Client: I want to understand a patch made of one helix, the strands beside it and their connecting loops, on a PH domain-containing protein from Micromonospora.
Target sequence: MASTALTADHLHIRFTAGERMWIRREHLTVPLTAVRDATAVTEPLRLARGARSGLAVSGFVKIGTWGVLGGPRQLVSARAGQPGLHLTVDRAVTGYDEILLSDPTAPTVADAIRHATRSRP
Starting antibody Fv, heavy chain then light chain: VH: EVQLQQPGPVLVKPGASVRMSCKASGYTFTDYPMNWVKQSHGKSLEWIGIILPDDGRTKYNQKFKGKATLTVDTSSSTAYMELNSLTSEDSAVYYCTRMLFAINLENQTAYWGQGTSVTVSS VL: DVVLTQTPLSLPVNIGDQASISCKSTKSLVDIYGNIYLDWYLQKPGQSPQLLIYLGSNRASGVPDRFSGSGSGTDFTLKISRVEAEDLGVYYCFQHADNFTFGSGTKLEIK

The predicted pose of the binder on its target:
């Protein structure tokens, strides 16, 4: 699964070797000023929508980019049986409208991101 | 070239267990799920389960829960299936397969091993 | 479980004939975005299955254009416009929308 590290100003996302093929990057650094919302979700697989470029096995795993033919552009690294982080982000800054990551610690990470972004416009 | 190499036929006794291998080559083993499929003589194909080598996660056909166990050894690019408590109903050909679940690759196809024939005989 | 029913079970043909194979599902194999989770395989005598059609209508790499897949919802068809000797074997539909299942098979054989 992808890992996250939260600093004062950035969320750093690192992908596993198996994910890099489908996501086409080793990492993504998201400035917290580009985060509009951060929530924890119980079934992140269900939030991937639209046409994809990447890996999808129904009820098991989704890794890649969704929304490639229209709708919100989503970076997805989601696995069944895990809670996940759902981020709404600035597309001009990040290249995506949303980020969906399976993360066992998603409630804690989402809260930390929300607290870090509350004093910003 | 992608290849999935499986061992030749095995003969086993009822009540025993068997573990069969599927050695992958020609691609990055941890990038793709591996599936296992049963074909009994004169019968259709049955999906047994799937494993993601990246993290070892599995999903099984409910019919094969408790019967089949899927594992991987990423250092040798090898998937394994163990069948326990064998009966004559387990006599079949067993395939490993890298099914096509990915979009945006130039060569859009599935890859299958040649199958391992398991015969359970008294 | 999703059950896939193929008809006919056996399809005798002459070389050069058109062939048509039906696969019917007990549940829709189409998601709300229009993605179709139905593939077609051919198993030639003595060989492993090989993918012909994925996601309803897309030909796998190396598959001749005489093979075409169509259908939506619960009803799917594989057509072969002109049968060749290398097309003989058993055809299976495969669904991967829910708890992955294969159809019963259709044997294409020479009259």
């Amino acid at each position: 699964m992808a890992s996250t590290a939260l600093t004062a100003d950035h969320l750093h996302i690192r992908f596993t070797a198996g994910e890099r093929m489908w996501i086409r990057r080793e990492h993504l650094t998201v400035p917290l000023t580009a985060v509009r919302d951060a929530t924890a979700v119980t079934e992140p697989l269900r939030l991937a929508r639209g046409a994809r470029s990447g890996l999808a096995v129904s009820g098991f795993v989704k890794i890649g980019t969704w929304g490639v033919l229209g709708g919100p552009r989503q970076l997805v690294s989601a696995r069944a049986g895990q809670p996940g982080l759902h981020l709404t982000v600035d597309r001009a800054v990040t290249g995506y409208d949303e980020i969906l990551l399976s993360d066992p610690t998603a409630p804690t990470v989402a809260d930390a991101i929300r607290h870090a972004t509350r004093s910003r416009p | 070239e992608v290849q999935l190499q499986q061992p030749g036929p095995v003969l086993v006794k009822p009540g025993a267990s068997v573990r069969m291998s599927c050695k992958a080559s020609g691609y990055t083993f941890t990038d793709y799920p591996m599936n296992w499929v049963k074909q009994s003589h004169g019968k259709s194909l049955e999906w047994i389960g799937i494993i993601l080598p990246d993290d070892g996660r599995t999903k099984y056909n409910q019919k094969f829960k408790g019967k089949a166990t899927l594992t991987v050894d990423t250092s040798s690019s090898t998937a394994y299936m163990e069948l326990n408590s064998l009966t004559s109903e387990d006599s079949a050909v067993y395939y490993c397969t890298r099914m096509l679940f990915a979009i945006n690759l130039e060569n859009q196809t599935a890859y299958w091993g040649q199958g391992t024939s398991v015969t359970v005989s008294s | 479980d999703v059950v896939l029913t193929q008809t006919p079970l056996s399809l005798p043909v002459n070389i050069g004939d058109q062939a048509s194979i039906s696969c019917k599902s007990t549940k829709s194999l189409v998601d709300i975005y229009g993605n179709i989770y139905l593939d077609w395989y051919l198993q030639k005598p003595g060989q492993s299955p090989q993918l012909l059609i994925y996601l309803g209508s897309n030909r796998a790499s190396g598959v001749p254009d005489r093979f075409s897949g169509s259908g939506s919802g619960t009803d799917f068809t594989l057509k072969i416009s002109r049968v060749e000797a290398e097309d003989l074997g058993v055809y299976y539909c495969f669904q991967h929308a829910d708890n992955f299942t294969f159809g019963s098979g259709t044997k294409l054989e020479i009259k």

Consultant: The antibody covers helix residues A17 to W22, strand residues R52 to V57, F60, V61 and R79, and loop residues such as T16, R49, G50 and S58. It is a mixed surface: W22, V57 and F60 are greasy, while R52 and R79 are positively charged. The structures and the binding changes alike come from a computational model; none of them is an observation. H: and L: mark the antibody's chains, each numbered straight through; residues without a prefix are the target's.

Client: The first step makes three substitutions: H: Y to W at position 32 in CDR-H1, H: F to Y at position 101 in CDR-H3, and L: Y to T at position 33 in CDR-L1. H:Y32 packs on W22, H:F101 packs on V57 and forms backbone hydrogen bonds with R52 and A56, and L:Y33 rests on R49 and G50. What happens?

Consultant: Predicted affinity falls sharply, so the starting design remains the incumbent. H:W32 moves to A17 and M21, H:Y101 keeps only a faint touch on M21, and L:T33 shifts to V68. The likely reason is the contact lost at V57 and A56, though the three substitutions can't be separated.

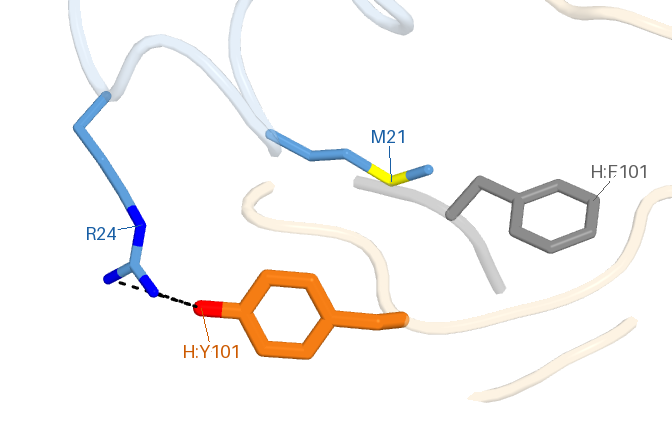
H: F to Y at position 101, near target residues M21 and R24, with the old side chain gray, the new one orange, the target's residues blue, and the old binder laid onto the new pose. These views use one predicted model apiece and draw its polar contacts as dashes; a bond that most other predictions lack is treated as absent in the text.

Client: Next come H: T to L at position 58 in CDR-H2, plus H: I to T at 103 and H: N to W at 104 in CDR-H3. H:T58 only grazes F60, H:I103 packs on R52 and pairs backbone to backbone with G54, and H:N104 packs on S53 and hydrogen-bonds to it.

Consultant: Predicted affinity holds about level, and the incumbent stays. H:T103 keeps the G54 pairing and its side chain bonds to the backbone of R52. H:W104 leaves S53 for M21 and W22, so aromatic packing probably makes up for the lost polar contact. H:L58 still just grazes F60.

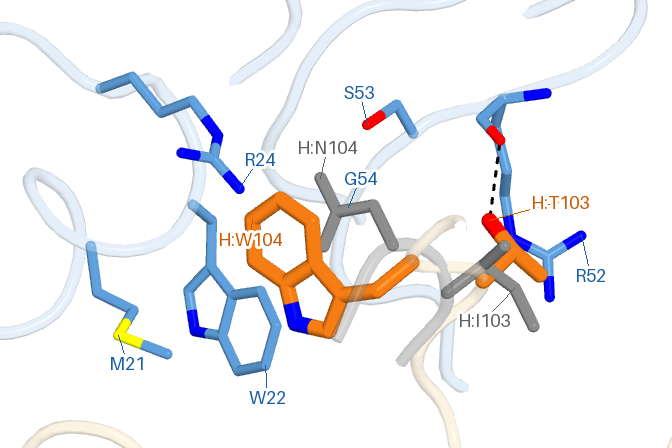
H: N to W at position 104 and H: I to T at position 103, beside M21, W22, R24, R52, S53 and G54.

Client: The third step combines H: L to Y at position 52 in CDR-H2 with H: I to R at 103 and H: L to I at 105 in CDR-H3. H:L52 packs on F60, H:I103 on R52, and H:L105 on W22.

Consultant: The modelled interface deteriorates badly, and the incumbent stands. The model can't settle on a placement for this variant, so there are no new contacts to trust and no contact-based explanation.

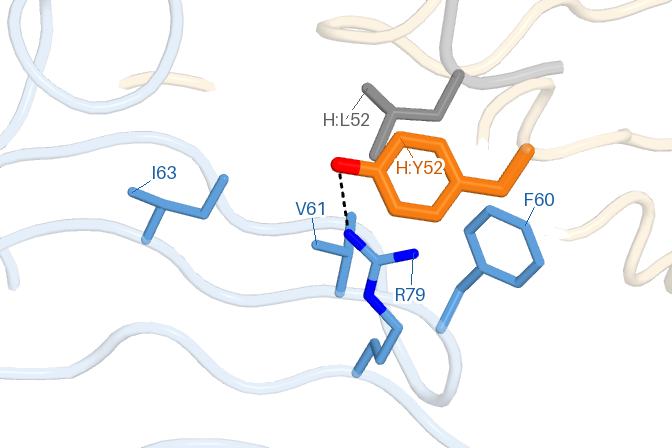
H: L to Y at position 52, in the region of F60, V61, I63 and R79.

Client: Then H: I to M at position 51 and H: R to G at 57, both in CDR-H2, with H: L to I at 105 again. H:I51 skims F60; H:R57 packs on F60 and R79 and its side chain bonds to the backbone of A80; H:L105 sits on W22.

Consultant: Another steep fall in predicted affinity; the incumbent is kept. The antibody adopts a different pose. H:M51 has no lasting contact, H:G57 merely brushes F60, and H:I105 packs on M21 instead of W22. Glycine has no side chain to cover F60 and R79, which may contribute.

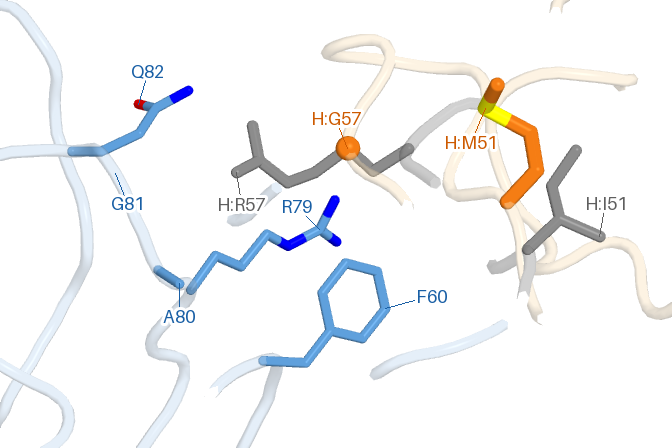
H: R to G at position 57 and H: I to M at position 51, around F60, R79, A80, G81 and Q82.

Client: Position 57 returns as H: R to S, joined by H: A to Q at 102 and H: I to V at 103 in CDR-H3. H:R57 has the F60, R79 and A80 contacts, H:A102 packs on W22, and H:I103 holds R52 and G54.

Consultant: Predicted affinity drops far below the incumbent's, which is retained. Again the modelled placement is too uncertain to read, so the contacts can't say which substitution matters.

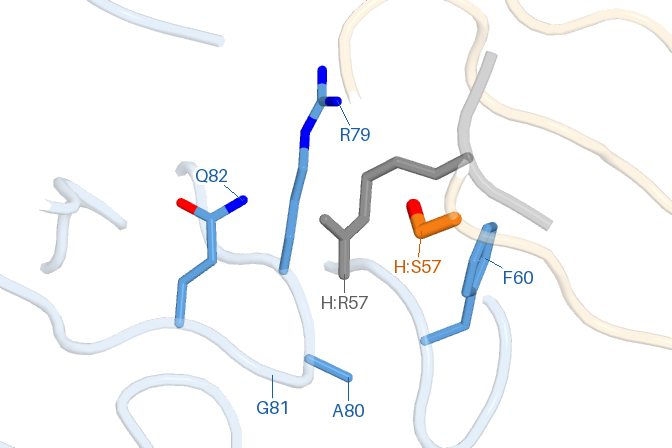
H: R to S at position 57, near F60, R79, A80, G81 and Q82.

Client: Now H: D to E at position 31 in CDR-H1, with H: T to V at 58. H:D31 packs on M21 and its backbone bonds to W22; H:T58 grazes F60.

Consultant: The modelled interface improves, and this variant becomes the incumbent. H:E31 keeps both contacts and adds G18, plausibly because its side chain is longer with the same charge. H:V58 still only grazes F60. Elsewhere, H:Y32 gains M21 and H:L52 gains V61.

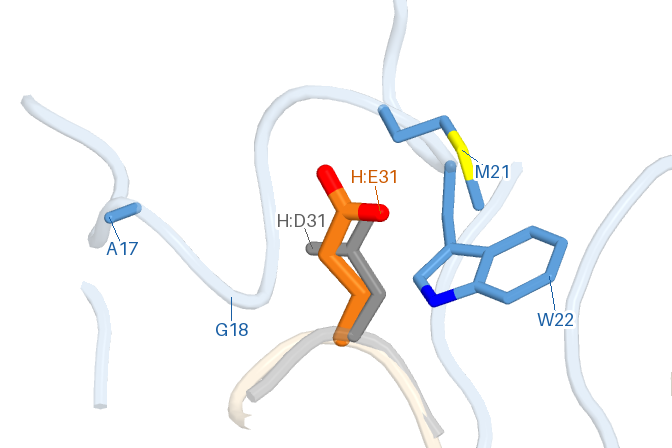
H: D to E at position 31, against A17, G18, M21 and W22.

Client: On that incumbent, the step is H: L to F at position 52, H: K to I at 59 in CDR-H2, and L: Y to W at 33. H:L52 packs on F60 and V61, H:K59 on F60, and L:Y33 on R49 and G50.

Consultant: Predicted affinity falls a long way, and the incumbent holds its place. The model offers no dependable arrangement of the new side chains, so the cause stays open.

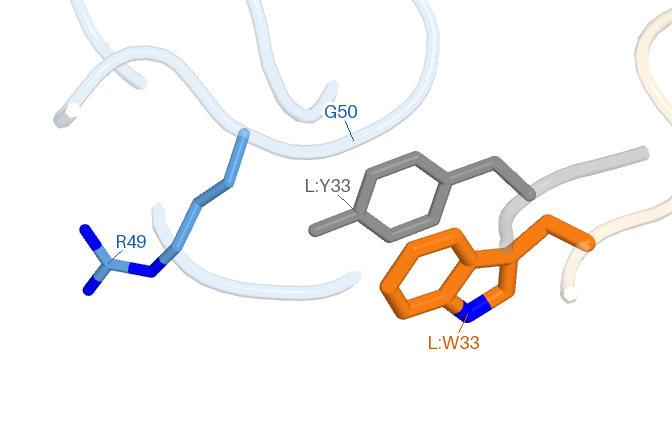
L: Y to W at position 33, by R49 and G50, with the variant laid onto the earlier design's pose.

Client: What about H: V back to T at position 58, with L: A to D at 97 in CDR-L3? H:V58 lightly meets F60, and L:A97 lightly meets S58.

Consultant: There is no real change in predicted affinity, and the incumbent stays, valine included. Both new residues make the same light contacts as the old ones, which probably explains the even result.

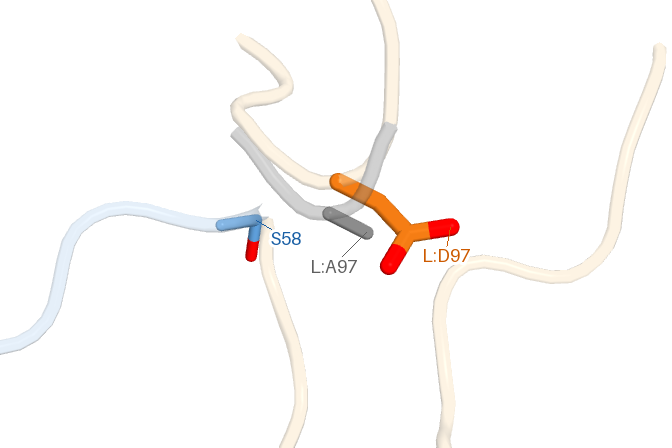
L: A to D at position 97, next to S58.

Client: The following step has H: F to K at position 101, H: A to H at 102, and L: Y to W at 33. H:F101 packs on V57 and bonds through its backbone to R52 and A56; H:A102 packs on W22; L:Y33 covers R49 and G50.

Consultant: The modelled interface deteriorates severely, leaving the incumbent in place. H:H102 packs on W22, S53 and G54, and L:W33 on G50, A51 and G70, yet H:K101 scarcely reaches R52. A charged lysine is a poor substitute for a greasy ring on V57, and that likely outweighs the gains.

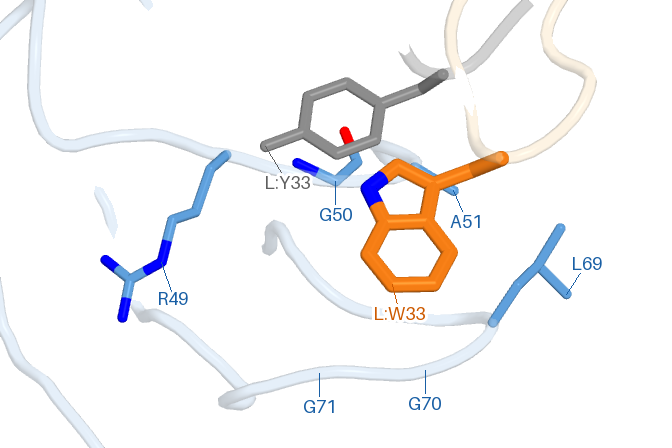
L: Y to W at position 33, among R49, G50, A51, L69, G70 and G71.

Client: Next, H: R to L at position 57, H: L to V at 100 in CDR-H3, and L: A to G at 97. H:R57 now packs on F60, R79 and Q82 and bonds to the backbone of A80. H:L100 has no steady contact, and L:A97 grazes S58.

Consultant: Predicted affinity rises, and all three substitutions carry forward in a new incumbent. H:L57 keeps F60 and R79 but gives up Q82 and A80, while H:F101 loses its backbone bond to R52. Leucine's greasy side chain may suit F60 better. The other two positions show no change in contact, and their share is unknown.

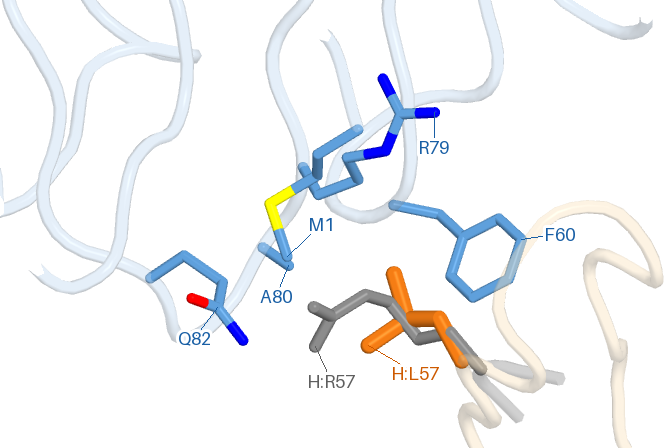
H: R to L at position 57, close to M1, F60, R79, A80 and Q82.

Client: Then H: D to G at position 55 in CDR-H2, L: I to S at 32 in CDR-L1, and L: N to P at 99 in CDR-L3. H:D55 forms a salt bridge with R79; the two light-chain residues touch nothing steadily.

Consultant: The modelled interface improves again, and this set becomes the incumbent. H:G55, L:S32 and L:P99 all lack steady contacts. H:L52 gains R79, H:D54 packs on T16, and L:D98 packs on S58. H:D54 still pairs with R79, which may be why losing the second acid is tolerated; the contacts don't fully account for the gain.

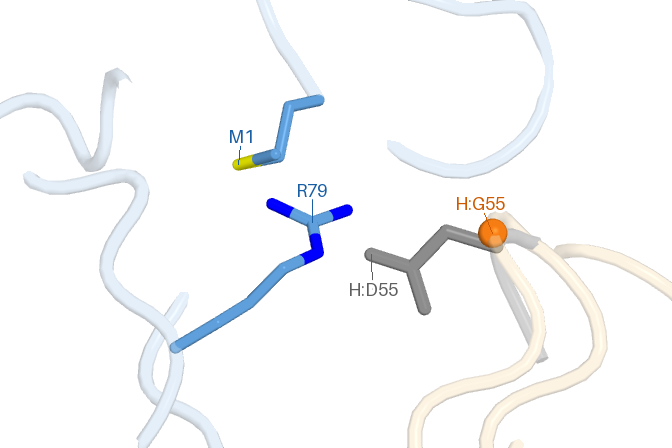
H: D to G at position 55, facing M1 and R79.

Client: The next trio is H: F to W at position 101, H: A to V at 102, and L: Y to F at 33. H:F101 packs on V57 and pairs with the backbone of A56, H:A102 packs on W22, and L:Y33 packs on R49 and G50 and its side chain bonds to the backbone of G50.

Consultant: Predicted affinity falls, plainly though not drastically, and the incumbent remains. H:W101 keeps its contacts and adds L55, as does H:V102. L:F33 retains only the packing on G50. Without tyrosine's hydroxyl it can't make that hydrogen bond, a likely part of the loss. L:N35 and L:D98 also lose contacts, with R52 and G59.

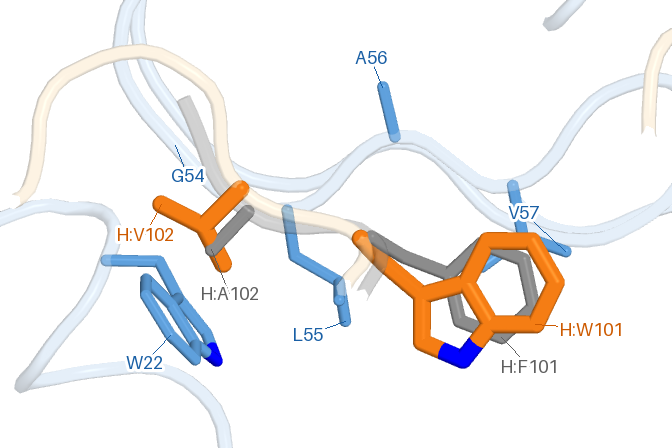
H: F to W at position 101 and H: A to V at position 102, over W22, G54, L55, A56 and V57.

Client: Now H: L to P at position 57, with H: N to D at 104. H:L57 packs on F60 and R79, while H:N104 skims R52 and S53.

Consultant: Predicted affinity is essentially unchanged, so the incumbent stays. H:P57 keeps both contacts. H:D104 gains a salt bridge with R24 and hydrogen bonds to S53 and the backbone of G54. However, H:I103 loses its G54 pairing and L:Y37 its hydrogen bond to R52, so gains and losses probably offset.

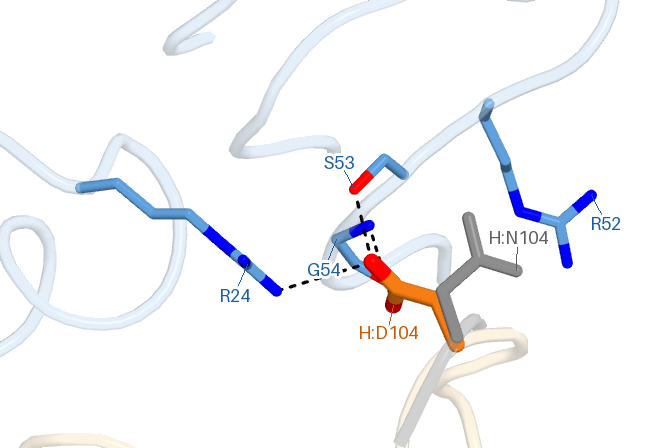
H: N to D at position 104, alongside R24, R52, S53 and G54.

Client: And H: T to S at position 30 in CDR-H1, H: L to V at 57, and L: N to Y at 35 in CDR-L1? H:T30 brushes A17 and G18, H:L57 packs on F60 and R79, and L:N35 packs on R52.

Consultant: Predicted affinity stays level, and the incumbent is not replaced. H:S30 behaves like threonine. The shorter H:V57 keeps F60 but loses R79, while L:Y35 packs on A51 and R52 and bonds to the backbone of R52. That new contact may balance the loss.

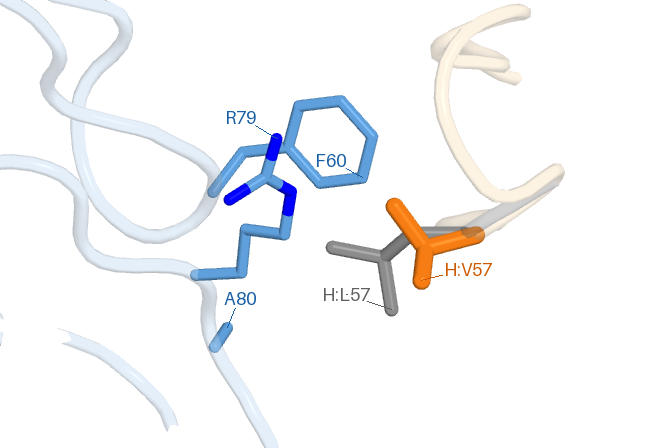
H: L to V at position 57, near F60, R79 and A80.

Client: That was the last step. Which design finishes best?

Consultant: The incumbent set by the glycine at H:55 and its two light-chain partners. Its predicted affinity is far above the starting design's.
Final antibody Fv, heavy chain then light chain: VH: EVQLQQPGPVLVKPGASVRMSCKASGYTFTEYPMNWVKQSHGKSLEWIGIILPDGGLVKYNQKFKGKATLTVDTSSSTAYMELNSLTSEDSAVYYCTRMVFAINLENQTAYWGQGTSVTVSS VL: DVVLTQTPLSLPVNIGDQASISCKSTKSLVDSYGNIYLDWYLQKPGQSPQLLIYLGSNRASGVPDRFSGSGSGTDFTLKISRVEAEDLGVYYCFQHGDPFTFGSGTKLEIK

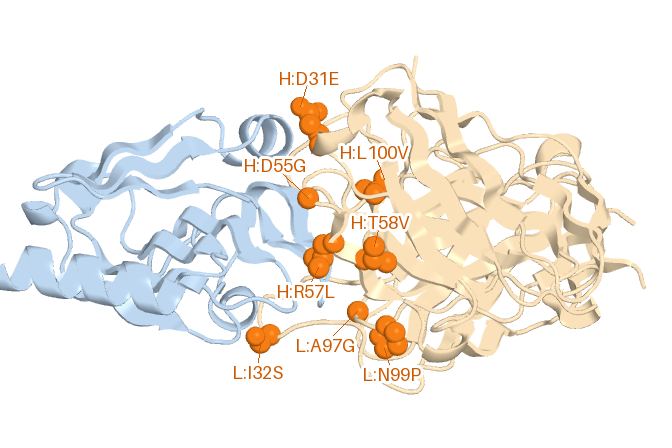
The whole final complex, with the target pale blue, the binder pale orange, and side chains that differ from the start shown as orange spheres.

Client: So what does this target want from a binder?

Consultant: The predictions favor these choices, though most substitutions arrive in groups, so the lessons are tentative.

Over V57, keep phenylalanine at H:101; tyrosine, lysine and tryptophan all appear in variants that lose. Over F60, keep leucine at H:52, since both aromatic replacements sit in failed groups. At H:57, choose a greasy side chain: leucine arrives with a gain, and proline and valine hold level, while glycine and serine accompany steep falls.

On the helix, glutamate at H:31 looks favorable, and small alanine at H:102 and leucine at H:105 suit W22 better than anything tried there. Keep tyrosine at L:33, where threonine, tryptophan and phenylalanine all come with losses.

For charge, H:D54 meets R79, and the second acid at H:55 seems dispensable. Avoid putting lysine at H:101, where a greasy ring belongs. H:58 and H:104 appear tolerant, so they are better places to explore.